Q: A loop glutamate lies where two binder helices meet the target, a YhcH/YjgK/YiaL family protein from Clostridia.

The target sequence is: MLYDRLENIEQYTGLFENLDTAIAYIAEHDLDELPEGRTDIDGDKVYVKVTESDTAPSEDREFEMHEKYIDIQIDLSGVELFEVALGELEESAPYDETTDAALYKAPLSCAGVLGEDRFVIFMTNEAHKALVRAAGCDRVRKAIFKVARD

The starting minibinder is: NIMGISTKEMEKFMREIRELGRKYGLTRKVPALLYLVYLIQKLNRNLNASKEKIKEIVKEILETIEKAKKKVEAEEMLKLLERTKNFFKKFQ

In silico complex, binder last:
């Protein structure tokens, strides 16, 4: 996981090409102007989804693990918590190629705040959960960048 | 480094722009500031490229500074952007 203030995002360039493409887009564009839904940045290699979503208590959210895509998540309005699993994982659903996700339960996690001009990057094979309720905020608008690892 | 551009000075500009952008709440309000920091880092990674490539990046830096200046009211940031412009003009 990479977690920082949005102002620092250029420091994470130089790791791999598709991540650089996503960071360049984030730096160059006003994300508040993005339409709801999918916008292609580089076909299926790099795209962004803008959604409005409800938050929920942590126990109502499951951990997801992706195999093909790295996530960059940025809240455009509102605040939420994310969690990254720290211990042993218990699979609750097998990997589904149509969603690029497997589901897990984990007893331990670390947490951070999305919103407040921050970003988080979840790597492939990193079990994470988002849209966890924070500060009484029931709903967020967010950008989720999908970055192909290969 | 064919153009002799100081990496130390570029890193200092990037830090100062980020710090003032946070101080005045400009990070997403003035997207040109984030793009400016990105371009300076891009130049810093391409100091061994051709003179033509380096000058192309420098041109984009200078254009982005002018876009940012049009959107910024904070005098401290305007002074920093002017210092940043004067530094990069030497390499256009």
């Amino acid at each position: 996981m990479l977690y920082d203030r949005l102002e620092n995002i250029e420091q994470y360039t130089g790791l791999f090409e598709n991540l650089d493409t996503a960071i360049a887009y984030i730096a160059e564009h006003d994300l508040d102007e993005l339409p709801e839904g999918r916008t292609d940045i580089d076909g299926d290699k790099v795209y962004v989804k803008v959604t409005e979503s409800d938050t929920a208590p942590s126990e109502d959210r499951e951990f997801e693990m992706h195999e093909k895509y790295i996530d960059i998540q940025i809240d455009l309005s509102g605040v939420e918590l994310f969690e990254v699993a720290l211990g042993e994982l218990e699979e609750s659903a097998p990997y589904d190629e149509t969603t690029d996700a497997a589901l897990y339960k984990a007893p331990l996690s670390c947490a951070g705040v999305l919103g407040e001009d921050r970003f988080v990057i979840f790597m492939t094979n990193e079990a994470h959960k988002a849209l966890v309720r924070a500060a009484g905020c029931d709903r967020v608008r967010k950008a989720i960048f999908k970055v192909a690892r290969d | 480094n064919i153009m002799g551009i100081s990496t130390k000075e570029m890193e200092k500009f990037m830090r100062e722009i980020r710090e003032l952008g946070r101080k005045y709440g400009l990070t997403r309000k003035v997207p040109a500031l984030l793009y400016l920091v990105y371009l300076i880092q891009k130049l810093n990674r391409n100091l061994n490229a051709s003179k033509e490539k380096i000058k192309e990046i420098v041109k984009e830096i200078l254009e982005t500074i002018e876009k940012a200046k049009k959107k910024v009211e904070a005098e401290e940031m305007l002074k920093l952007l002017e210092r940043t412009k004067n530094f990069f003009k030497k390499f256009q």

What kind of evidence describes this pair?

A: Every structure and outcome here is a prediction, with no measured affinity behind it.

Q: What does Leu34→Arg do in the binder's second helix?

A: Leu34 rests against that glutamate, target Glu7, and against Ala27. The change is predicted to be harmless but no gain, so the start remains the working design. Arginine touches target Leu6 and Ala27 and hydrogen-bonds to the backbone of Ile26 and His29. Lost contacts, including binder Arg28's with target Leu6, may offset those bonds.

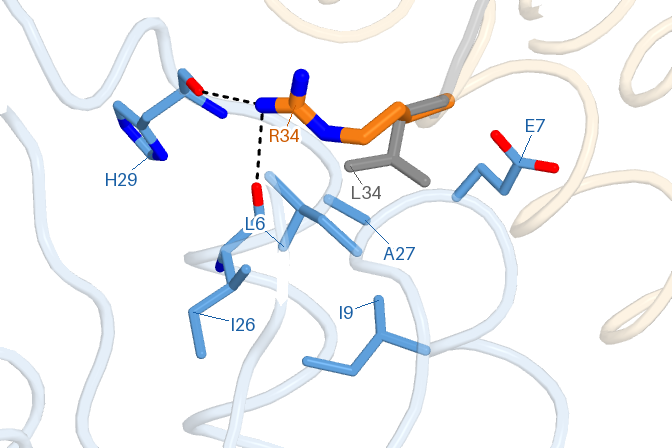
Leu34→Arg near target Leu6, Glu7, Ile26, Ala27 and His29, with the old side chain gray, the new one orange and target residues blue. Throughout, dashed lines are the polar contacts of just the one model drawn; the discussion ignores those that don't recur across predictions.

Q: And Gly21→Met, in the first helix?

A: Gly21 makes no lasting contact with the target. The mutant outperforms in silico and becomes the working design. Methionine lies against target Glu7, which also gains a hydrogen bond from binder Thr27, though binder Arg22 no longer nestles against it. Filling an empty space probably helps seat the glutamate.

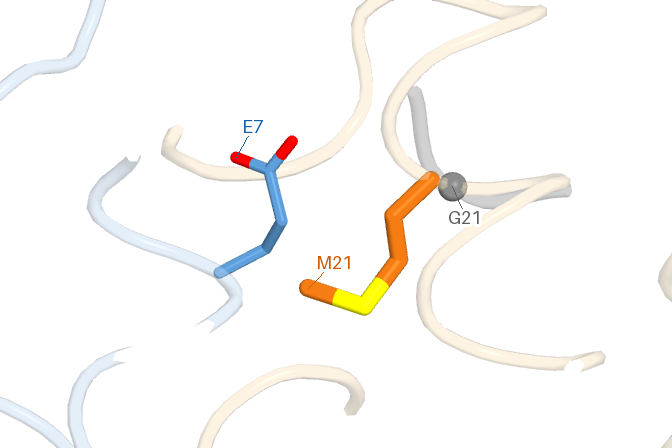
Gly21→Met beside target Glu7.

Q: What about its neighbour, Arg22→Gln?

A: Arg22 touches target Arg5, bringing two positive charges close. The change is expected to hurt, so arginine stays. Glutamine removes the repulsion and hydrogen-bonds to Arg5, so the contacts do not explain the result. Possibly a positive charge is useful near target Glu7.

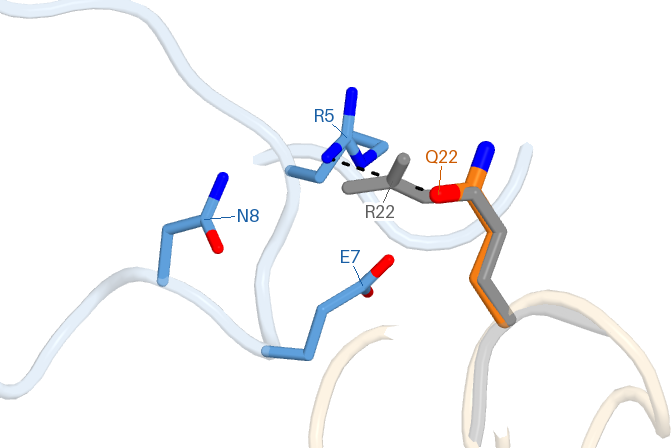
Arg22→Gln with target Arg5, Glu7 and Asn8.

Q: How does Arg18→His fare?

A: Arg18, in the first helix, touches target Glu7 and Asn8 and forms a salt bridge with Glu10. This mutant underperforms in silico and is set aside. Histidine hydrogen-bonds to Glu10 and the Glu7 backbone, but being shorter and mostly neutral, it probably cannot replace the charge pairing.

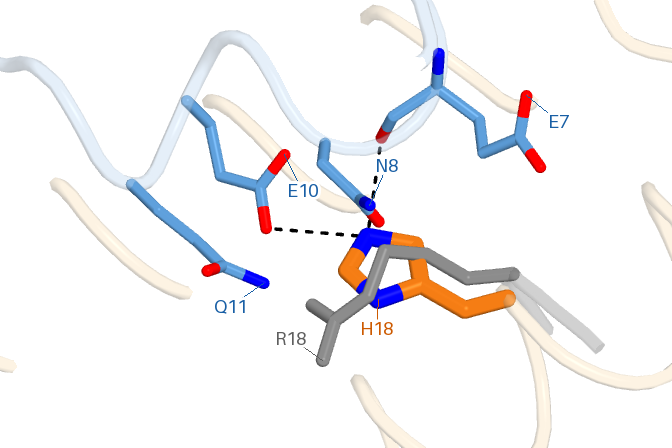
Arg18→His with target Glu7, Asn8 and Glu10.

Q: And Arg45→Gln, in the second helix?

A: Arg45 leans on target Thr13, hydrogen-bonding to its side chain and backbone. The change is predicted to be harmful and is not kept. Glutamine retains only the side-chain bond, suggesting that reach or positive charge matters here.

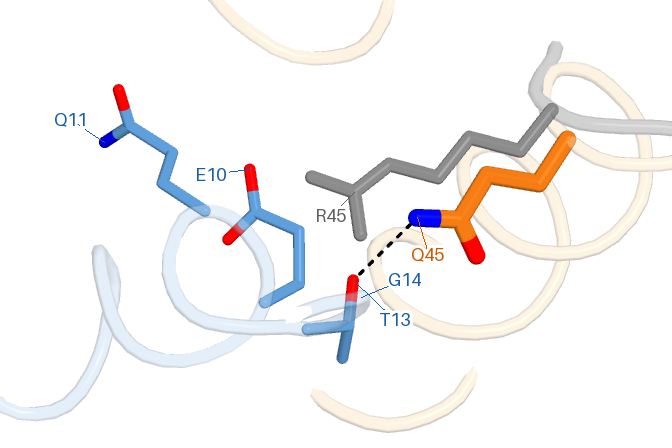
Arg45→Gln near target Gln11, Thr13 and Gly14.

Q: What happens with Arg18→Lys?

A: Arg18 still lies along target Glu7 and Asn8 and pairs with Glu10. The change is expected to help and enters the working design. Lysine keeps the salt bridge, touches Glu7 and Glu10, and hydrogen-bonds to Asn8, while binder Tyr38 gains contact with target Ile23. It preserves the charge that histidine largely lacks, and its smaller tip may fit better than arginine's.

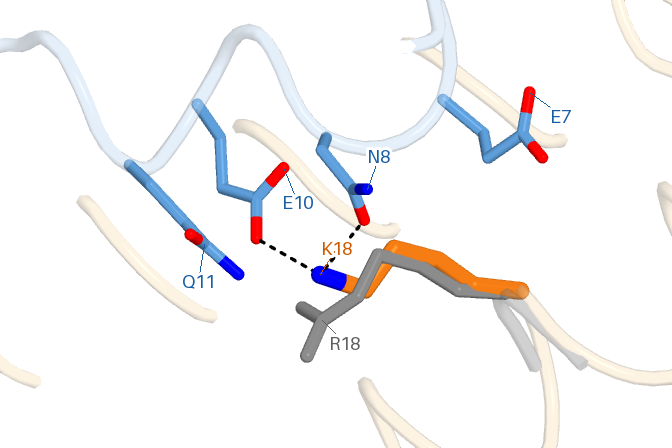
Arg18→Lys with target Glu7, Asn8 and Glu10.

Q: What about Arg28→Val, in the loop between the helices?

A: Arg28 forms salt bridges with target Asp32 and Asp117, touches Leu6 and Leu76, and hydrogen-bonds to the Leu76 backbone. The change is predicted to be very harmful, so arginine stays. The mutant cannot be placed reliably on the target. A short, nonpolar valine presumably removes an anchor in this acidic patch.

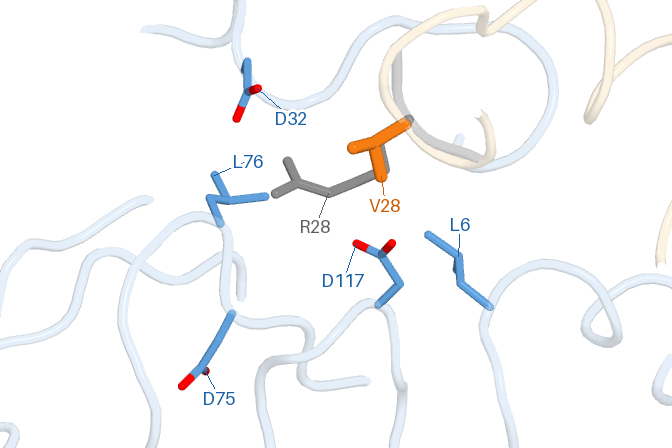
Arg28→Val with target Leu6, Asp32, Leu76 and Asp117.

Q: What does Leu34→Arg do with Met21 and Lys18 in the binder?

A: Here Leu34 touches target Leu6, Glu7 and Ala27. The mutant outperforms in silico and becomes the working design. Arginine again bonds to the backbone of target Ile26 and His29, at a helix end where carbonyls can welcome a cation. This time binder Arg28 keeps target Leu6 and settles against Asp117, while binder Tyr38 trades target Ile23 for Glu10. The value of a change apparently depends on the residues around it.

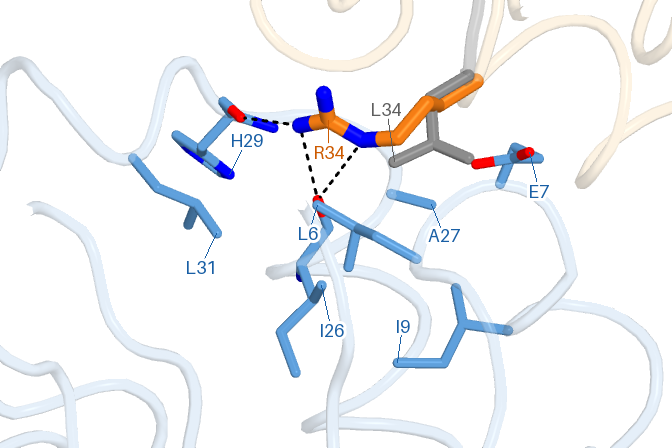
Leu34→Arg with target Leu6, Ile26, Ala27 and His29.

Q: And Tyr35→Trp, next along that helix?

A: Tyr35 sits against target Ala27 and Glu28, with a backbone-to-backbone hydrogen bond to Ala27. The change is expected to hurt badly and is dropped. Tryptophan touches target Glu10 and Ala27, and other contacts shift: binder Lys18 loses its salt bridge and binder Thr27 its bond to target Glu7. The larger ring may push the binder out of register.

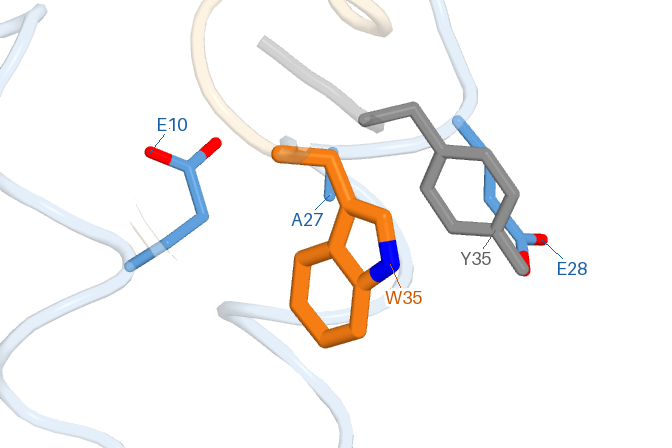
Tyr35→Trp with target Glu10, Ala27 and Glu28.

Q: How about Pro31→Glu?

A: Pro31, early in the second helix, meets target His29 and Asp30. The mutant underperforms severely in silico, so proline stays. No dependable bound arrangement emerges. Glutamate might repel target Asp30, or the helix might need proline's rigidity at its start.

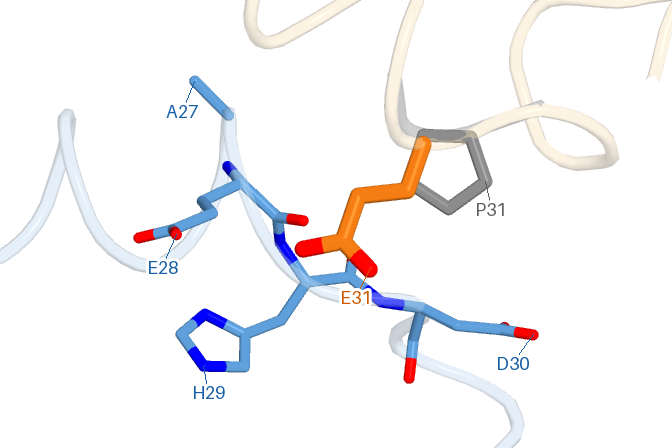
Pro31→Glu, laid onto the earlier design's pose, near target Glu28, His29 and Asp30.

Q: What does Met21→Tyr do?

A: Met21 lies against target Glu7. The change is predicted to be strongly harmful, and methionine is retained. Tyrosine still touches Glu7 and bonds to its backbone, but binder Lys18 loses contact with that glutamate and binder Thr27 loses its hydrogen bond to it. A flexible chain seems to fill the space that glycine leaves, whereas a rigid ring disturbs its neighbours.

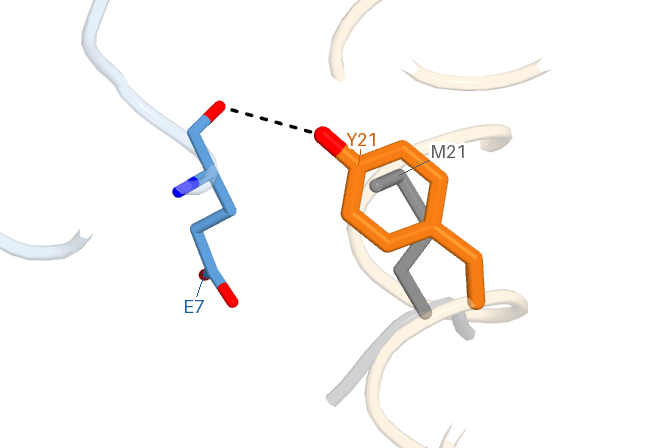
Met21→Tyr beside target Glu7.

Q: And Arg45→Lys?

A: Arg45 now hydrogen-bonds to the backbone of target Gln11 and Thr13 and to the Thr13 side chain. The change is predicted to be harmless, without advantage, so arginine remains. Lysine keeps the side-chain and backbone bonds to Thr13. Compared with glutamine, this suggests that either long, positive residue serves.

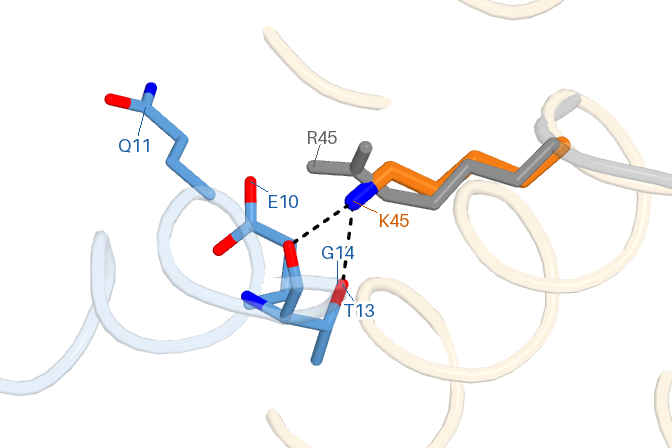
Arg45→Lys near target Gln11, Thr13 and Gly14.

Q: What about Val37→Lys, in the second helix?

A: Val37 touches target Glu10. The mutant performs about equally in silico, and valine stays. Lysine forms a salt bridge with Glu10 and bonds to the target's Glu7 backbone, but binder Lys18 loses its own bridge, among other lost contacts. One charge pair probably just replaces another.

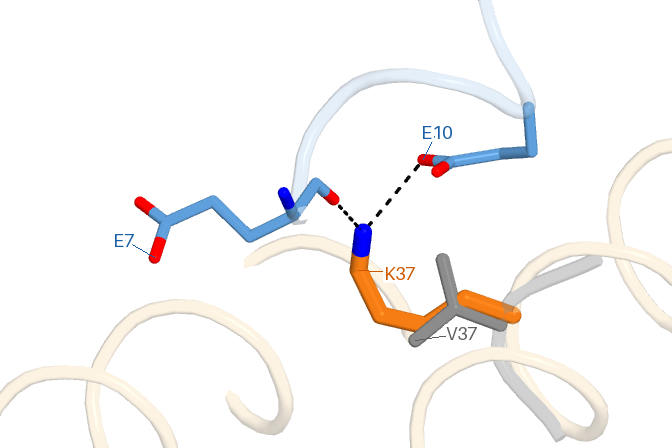
Val37→Lys with target Glu7 and Glu10.

Q: And Gln41→Asn, a turn further on?

A: Gln41 also rests on target Glu10. The change is expected neither to help nor to hurt and is not carried forward. Asparagine keeps that contact and bonds to the Glu10 backbone, while binder Arg45 loses its bonds to the target backbone. Gain and loss may cancel.

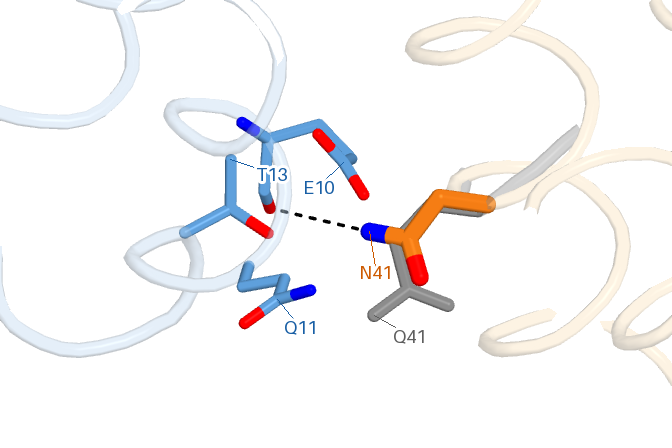
Gln41→Asn with target Glu10, Gln11 and Thr13.

Q: How does Tyr38→Lys fare?

A: Tyr38, in the second helix, spans target Glu10, Thr13, Ala24 and Ala27. The change is expected to hurt greatly, so tyrosine stays. The mutant has no trustworthy modelled position on the target. A slender, charged chain probably cannot cover this partly nonpolar surface as a ring does.

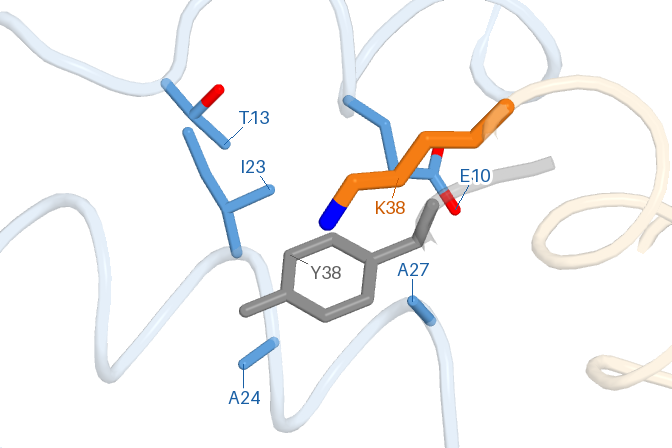
Tyr38→Lys with target Glu10, Thr13, Ala24 and Ala27.

Q: Which design comes out best overall?

A: The one carrying Arg18→Lys + Gly21→Met + Leu34→Arg, which far outperforms the start in silico and has a confidently predicted interface.

Its sequence is: NIMGISTKEMEKFMREIKELMRKYGLTRKVPALRYLVYLIQKLNRNLNASKEKIKEIVKEILETIEKAKKKVEAEEMLKLLERTKNFFKKFQ

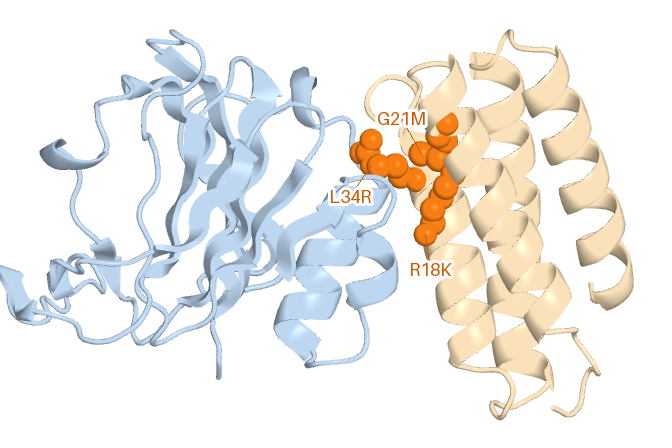
The whole final complex, with the target pale blue, the binder pale orange and side chains that differ from the start as orange spheres.

Q: What does this target want from a binder?

A: The predictions favor an interface carried by binder Arg28 at target Asp32 and Asp117, with binder Pro31, Tyr35 and Tyr38 fitted along the target surface around Ala27. They also favor long, positive binder side chains: lysine at 18 for target Glu10, arginine at 22 near target Glu7, and arginine or lysine at 45 for target Thr13. Flexible methionine suits binder position 21, and with Met21 and Lys18 present, arginine at 34 suits the target backbone.

They disfavor bulkier rings at binder positions 21 and 35, glutamate at 31, lysine at 38, and loss of positive charge at 18, 22, 28 or 45. An added hydrogen bond or salt bridge brings little predicted benefit when it displaces one already there.